Biochemist: The target is ADP-ribosyl-(dinitrogen reductase) hydrolase from Pseudomonadota.

Target sequence: MALVISTKIMAKLKDKHCVTKTEVLQCFSNINGEFLIDSREEHQTDPPSQWFIAETDQGRKLKVVFVFKDGDFFLKTAYPANSTEISIYKNKAQ

Starting nanobody: EVQLVESGGGVVQPGGSLRLSCAASGFTLSRYNVYWYRQAAGIERELIASISRGYLEIYVDSVKGRFTISRDNSENTMYLQMNSLRAEDTGLYYCAAHDRNGRTGEPSAYWGQGTLVTVSS

The two are predicted to dock like this:
Amino acid sequence: MALVISTKIMAKLKDKHCVTKTEVLQCFSNINGEFLIDSREEHQTDPPSQWFIAETDQGRKLKVVFVFKDGDFFLKTAYPANSTEISIYKNKAQ
Amino acid sequence: EVQLVESGGGVVQPGGSLRLSCAASGFTLSRYNVYWYRQAAGIERELIASISRGYLEIYVDSVKGRFTISRDNSENTMYLQMNSLRAEDTGLYYCAAHDRNGRTGEPSAYWGQGTLVTVSS
Repeated sequence: MALVISTKIMAKLKDKHCVTKTEVLQCFSNINGEFLIDSREEHQTDPPSQWFIAETDQGRKLKVVFVFKDGDFFLKTAYPANSTEISIYKNKAQ
Repeated sequence: EVQLVESGGGVVQPGGSLRLSCAASGFTLSRYNVYWYRQAAGIERELIASISRGYLEIYVDSVKGRFTISRDNSENTMYLQMNSLRAEDTGLYYCAAHDRNGRTGEPSAYWGQGTLVTVSS
């Protein structure tokens, strides 16, 4: 499986969220739970967006949002998770 | 003595294959997520492949389909199988092991010293 990040998404990660590709890859390696489907009406897509929360190797908690397509992860966004998102993930996916 | 040691680097023609090994001694590799990084001259070291404790394999797009990361916990070793090598794959390849859980008395990360891969015609 590959992590695919478009040029547009890479720019957003760097400029808006200060998140690196390495940090996102580390989050995939550090996952402790399931992927959750984003079921909100405004985000319903085909294939659906999925998300999880994990730590980078340095302990930074990120929310990672992707689409799984053709055997690969296509990154939609990643950013520092807030306490509400962390609680939801713990309750629903861990 | 605790260490990670890479081996299997060398000179290969474009389109060729190499298998890198990363052997752990003094600690149990199965408790760690494992990574391959590479560094070309004048460029920052980049993470190119990972395999988690749960055997989730993730690759950067530039190596997907050509490189395969694997681990053999019974041999306390991980591998990088590199196929269809290209000139841009030339660089110093490092293995790393990281345990995010941070258990008392063990380092959170180990790094190898690197093994050189040269792809030239």

Structural biologist: Nothing here is measured; the structures and the effects on binding are all computed predictions.

Biochemist: The first trial changes serine 52 to tyrosine in the binder's CDR2, where the serine rests against target Ser29. Does that favour or disfavour binding?

Structural biologist: It is predicted to disfavour binding strongly. No reliable complex emerges, so there are no new contacts to read. Ser29 lies in a helix, and an aromatic ring probably cannot fit so close against it.

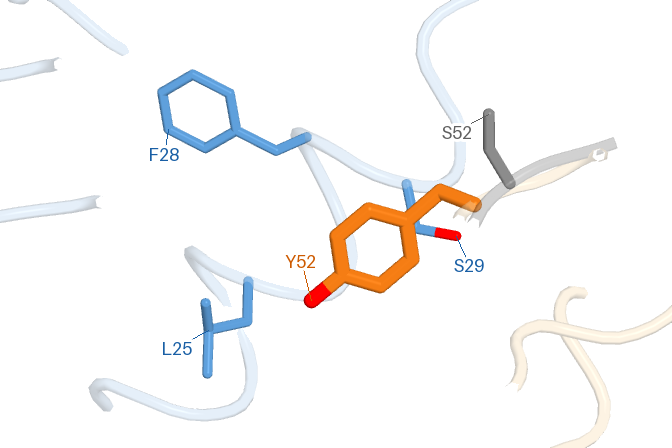
Serine 52 to tyrosine, with the old side chain gray, the new one orange, and target Leu25, Phe28 and Ser29 blue. Throughout, dashed lines are the polar contacts of just the one model drawn; the description keeps to bonds found in a majority of the models.

Biochemist: Binder Tyr59, in CDR2, makes backbone-to-backbone hydrogen bonds with target Met1 and Leu3. Is complex formation favoured or disfavoured by tyrosine 59 to phenylalanine?

Structural biologist: Neither; predicted formation is about the same, so the parent sequence stays. Phenylalanine keeps those bonds to the target strand, which presumably have no need of the side-chain hydroxyl.

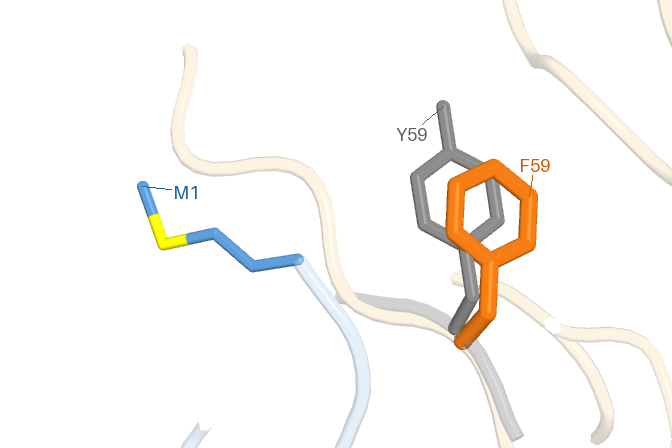
Tyrosine 59 to phenylalanine, beside target Met1.

Biochemist: In CDR1, Tyr35 touches target Ser29 and hydrogen-bonds to target Asp57. Is the tyrosine 35 to lysine variant a poorer binder than the parent sequence?

Structural biologist: No, it is modelled as roughly equivalent, and is not kept. Lysine still touches Ser29, hydrogen-bonds to target Asn30 and forms a salt bridge with Asp57. Its long, charged side chain seems to stand in for tyrosine, though neighbouring contacts rearrange and binder Asn33 loses its bond to Asn30.

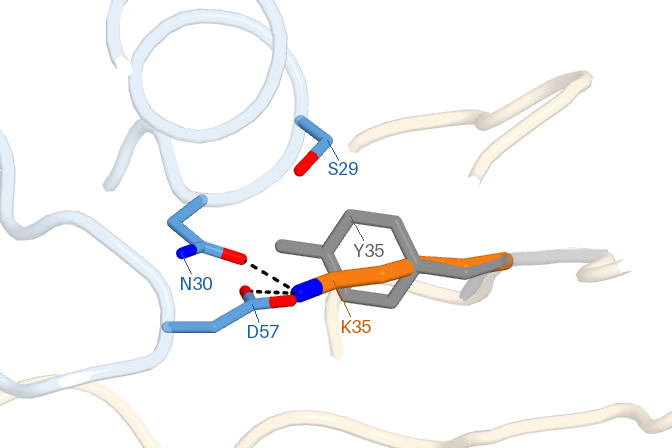
Tyrosine 35 to lysine near target Ser29, Asn30 and Asp57, with the old binder laid onto the new pose.

Biochemist: Asn33 of CDR1 lies against target Ser29, hydrogen-bonding to its backbone and to target Asn30. How does asparagine 33 to arginine affect binding?

Structural biologist: It heavily disfavours predicted binding, leaving no trustworthy docking. Arginine can donate hydrogen bonds too, but is probably too long to make them at such close range.

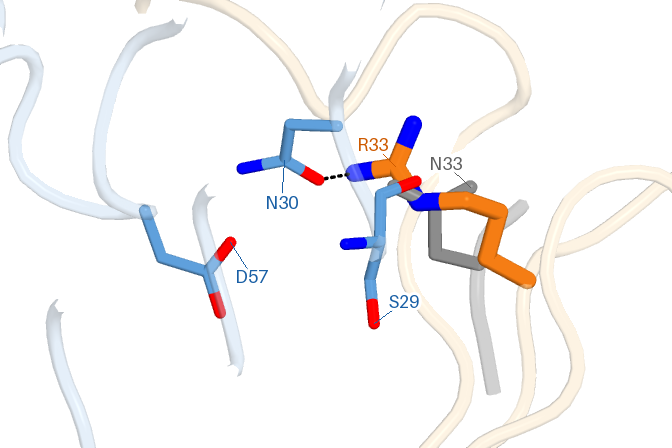
Asparagine 33 to arginine, with target Ser29, Asn30 and Asp57.

Biochemist: Arg100, in CDR3, contacts target Asn30 and forms a salt bridge with target Glu55. Is complex formation favoured or disfavoured by arginine 100 to asparagine?

Structural biologist: Neither, according to the prediction, and arginine stays. Asparagine retains the Asn30 contact but gives up Glu55, while binder Tyr35 settles against target Asp57. The salt bridge appears dispensable.

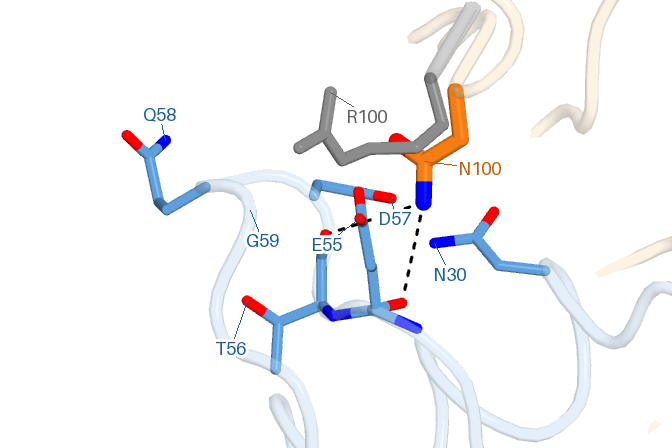
Arginine 100 to asparagine, with target Asn30 and Glu55 through Gly59.

Biochemist: Back to binder Tyr35, with its contacts to target Ser29 and Asp57. Does tyrosine 35 to threonine give a poorer binder?

Structural biologist: Yes, a far poorer one is predicted, with no settled binding position. Threonine has a hydroxyl, but likely cannot reach Asp57 as tyrosine and lysine do.

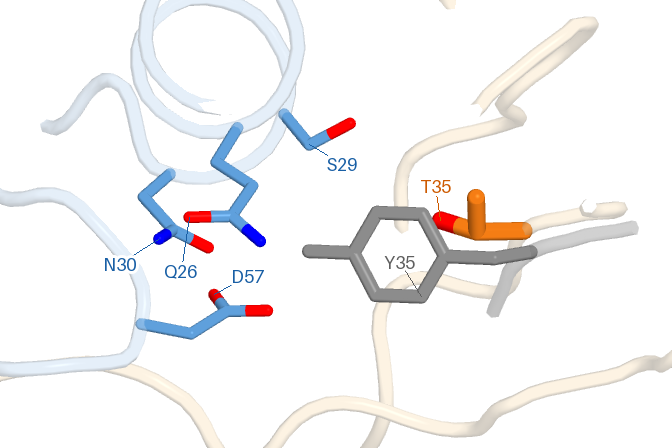
Tyrosine 35 to threonine, with target Gln26, Ser29, Asn30 and Asp57.

Biochemist: Does serine 52 to isoleucine, at the binder's contact with target Ser29, favour or disfavour binding?

Structural biologist: It disfavours computed binding, though less severely than tyrosine. The complex is again uncertain. A branched hydrocarbon may crowd the helix where serine fits comfortably.

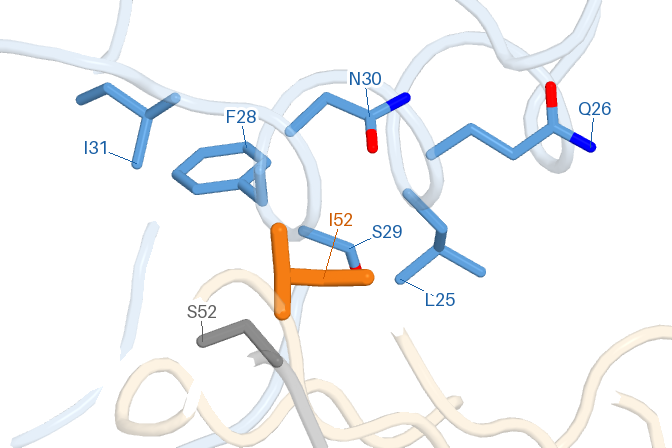
Serine 52 to isoleucine, laid onto the earlier pose near target Leu25, Phe28, Ser29 and Asn30.

Biochemist: Binder Arg100 still meets target Asn30 and Glu55. Is complex formation favoured or disfavoured by arginine 100 to proline?

Structural biologist: Neither; it is expected to be essentially unaffected, and the parent sequence stands. Proline only grazes Asn30, and binder Tyr35 again leans on target Asp57. This too suggests that the position can do without a positive charge.

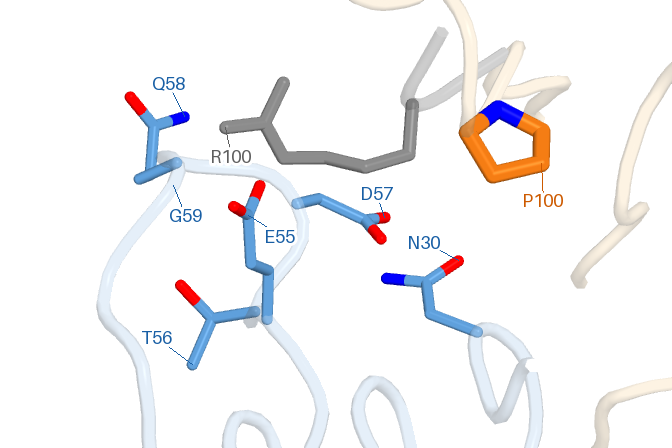
Arginine 100 to proline, with target Asn30 and Glu55 through Gly59.

Biochemist: Ile58 of CDR2 nestles among target Leu25, Phe28 and Phe73. Is the isoleucine 58 to arginine variant a poorer binder?

Structural biologist: Yes, much poorer in the prediction, which finds no convincing complex. Those residues form a hydrophobic patch, where burying a charge without a partner would probably be costly.

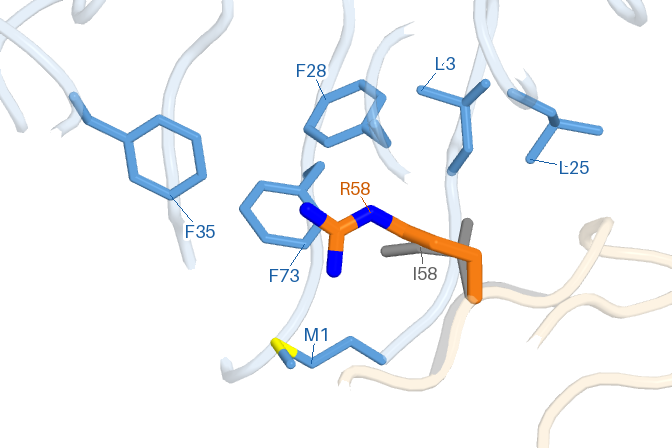
Isoleucine 58 to arginine, laid onto the earlier pose near target Leu3, Leu25, Phe28 and Phe73.

Biochemist: What about serine 52 to threonine, again where CDR2 meets target Ser29? Does it favour or disfavour binding?

Structural biologist: It is predicted to do neither, so serine remains. Threonine preserves the contact, although binder Asn33 no longer packs against Ser29 and binder Ile58 loses target Phe73. Small polar residues appear to suit this spot better than bulkier ones.

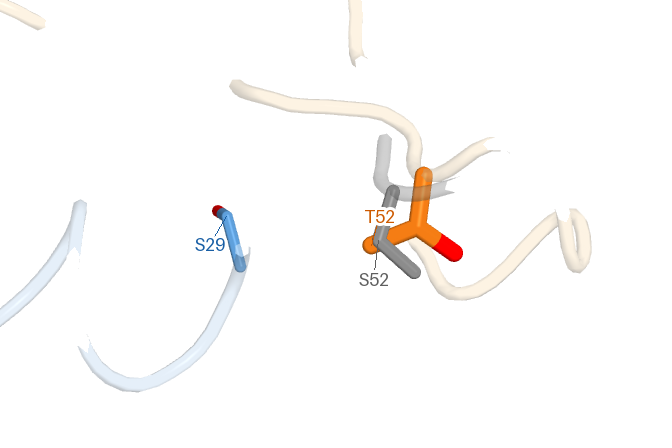
Serine 52 to threonine, beside target Ser29.

Biochemist: Gly102 in CDR3 has no persistent contact with the target. Is complex formation favoured or disfavoured by glycine 102 to alanine?

Structural biologist: Favoured, by prediction, and this variant becomes the parent sequence. Alanine makes no lasting contact either, so contacts don't explain the gain. It might restrict the loop's flexibility.

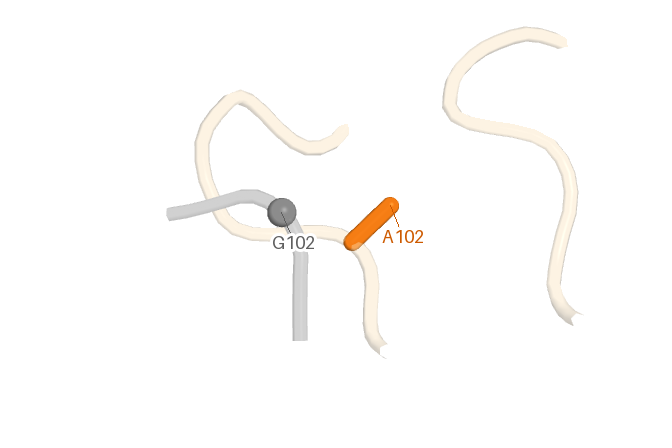
Glycine 102 to alanine, with no target residue close enough to draw.

Biochemist: In that background, binder Tyr35 hydrogen-bonds to target Asp57. Is the tyrosine 35 to methionine variant a poorer binder than the parent sequence?

Structural biologist: Yes, it is modelled as far poorer, with no dependable placement. Methionine has length but no side-chain hydrogen-bond donor. Taken with lysine and threonine, that suggests the position needs both reach and a donor for Asp57.

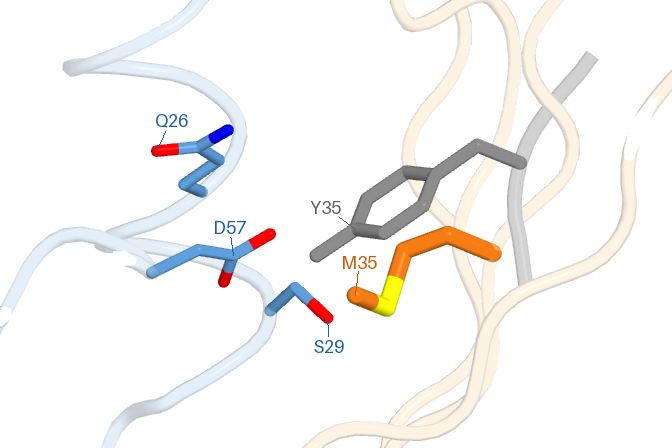
Tyrosine 35 to methionine, with target Gln26, Ser29 and Asp57.

Biochemist: Binder Ile58 sits against target Leu25, Phe28 and Phe73. Does isoleucine 58 to phenylalanine favour or disfavour binding?

Structural biologist: It sharply disfavours predicted binding, and the arrangement of the complex becomes unclear. Hydrophobicity alone seems insufficient: both phenylalanine and arginine are larger than isoleucine and may not fit the space.

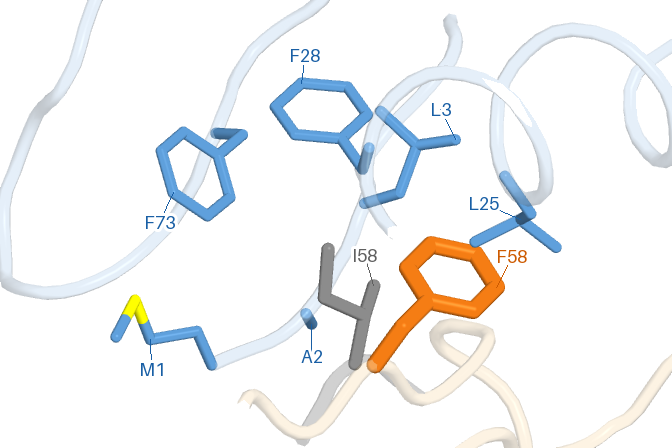
Isoleucine 58 to phenylalanine, laid onto the earlier pose near target Met1, Leu25, Phe28 and Phe73.

Biochemist: In the current parent sequence, Arg100 forms a salt bridge with target Glu55, hydrogen-bonds to the backbone of target Thr56 and touches target Asp57. Is complex formation favoured or disfavoured by arginine 100 to aspartate?

Structural biologist: Strongly disfavoured in the prediction, with no credible docking. Asparagine and proline are tolerated, albeit in the earlier background, so losing arginine is an unlikely explanation. More probably, Glu55 and Asp57 repel the added negative charge.

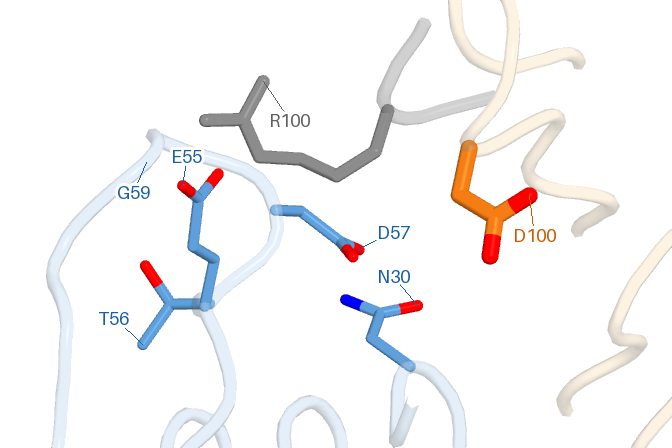
Arginine 100 to aspartate, with target Asn30, Glu55, Thr56 and Asp57.

Biochemist: The binder's own residue 57, a CDR2 glutamate, just brushes target Met1. Does glutamate 57 to isoleucine make a poorer binder?

Structural biologist: No, a better one is predicted, and the mutation is carried forward with Ala102. Isoleucine touches Met1 just as lightly, so the contacts offer no explanation. Its preference for strand conformations might steady the segment bearing binder Ile58 and Tyr59.

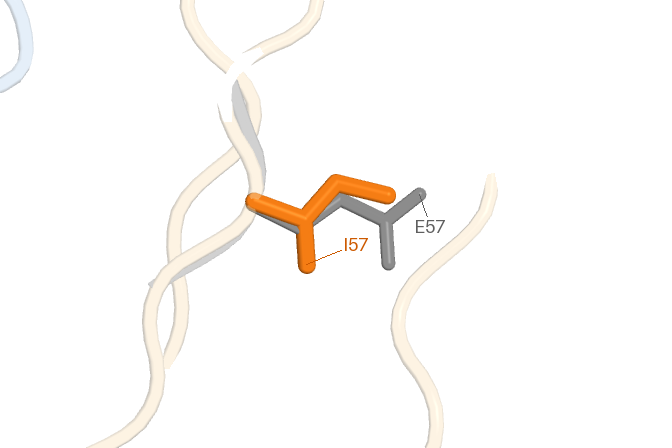
Glutamate 57 to isoleucine, with no target residue close enough to draw.

Biochemist: Ala109 in CDR3 makes no consistent target contact. Does alanine 109 to threonine favour or disfavour binding?

Structural biologist: It favours computed binding and joins the parent sequence. Threonine skims target Asp57, binder Arg100 gains contact with target Asn32, and binder His98 loses its hydrogen bond to the Asp57 backbone. The benefit may come from an adjustment of CDR3, since the direct contact is so light.

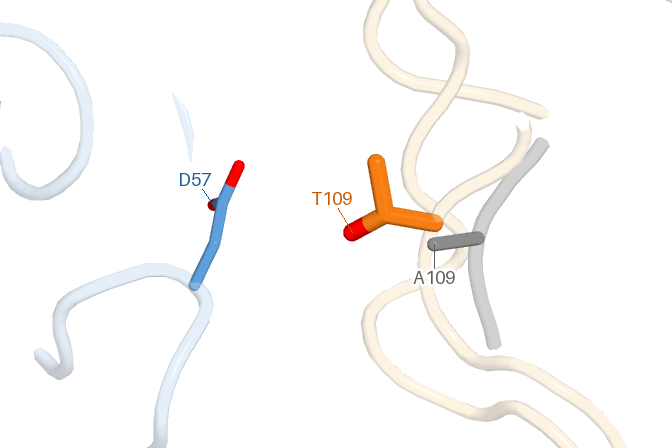
Alanine 109 to threonine, beside target Asp57.

Biochemist: Which design ranks best overall?

Structural biologist: The one combining glycine 102 to alanine, glutamate 57 to isoleucine and alanine 109 to threonine. Its predicted binding is far better than the starting nanobody's, and its interface is modelled with confidence.

Final sequence: EVQLVESGGGVVQPGGSLRLSCAASGFTLSRYNVYWYRQAAGIERELIASISRGYLIIYVDSVKGRFTISRDNSENTMYLQMNSLRAEDTGLYYCAAHDRNARTGEPSTYWGQGTLVTVSS

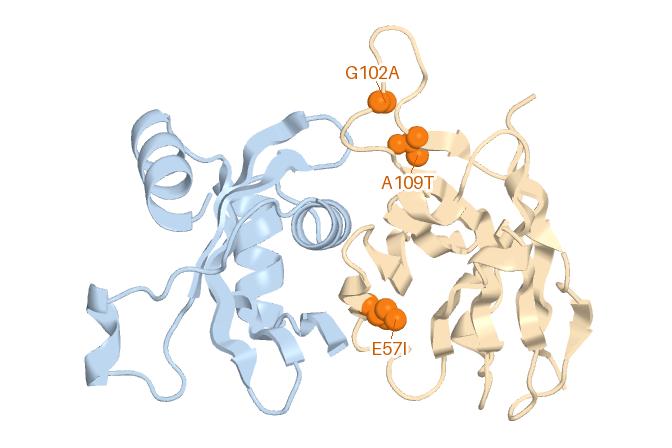
The final complex, with the target pale blue, the binder pale orange and the side chains that differ from the start as orange spheres.

Biochemist: So what does this target want from a binder?

Structural biologist: The predictions favour a close fit around the target helix bearing Leu25, Phe28 and Ser29. On the binder, that means isoleucine at 58 for the hydrophobic patch, serine or threonine at 52, and a compact asparagine at 33. Position 35 suits a long hydrogen-bond donor, tyrosine or lysine, that reaches target Asp57. Position 59 pairs with the target's first strand through its backbone and accepts tyrosine or phenylalanine. Framework Leu47 also contacts the helix, and framework Lys64 forms a salt bridge with target Asp72, though no trial tests either.

Around that core, the predictions favour binder Ile57, Ala102 and Thr109, despite their having little or no direct contact. Position 100 tolerates arginine, asparagine or proline. The things to avoid in the binder are bulk at 52, arginine at 33, arginine or phenylalanine at 58, a short or nonpolar residue at 35, and a negative charge at 100, facing the target's acidic Glu55 and Asp57.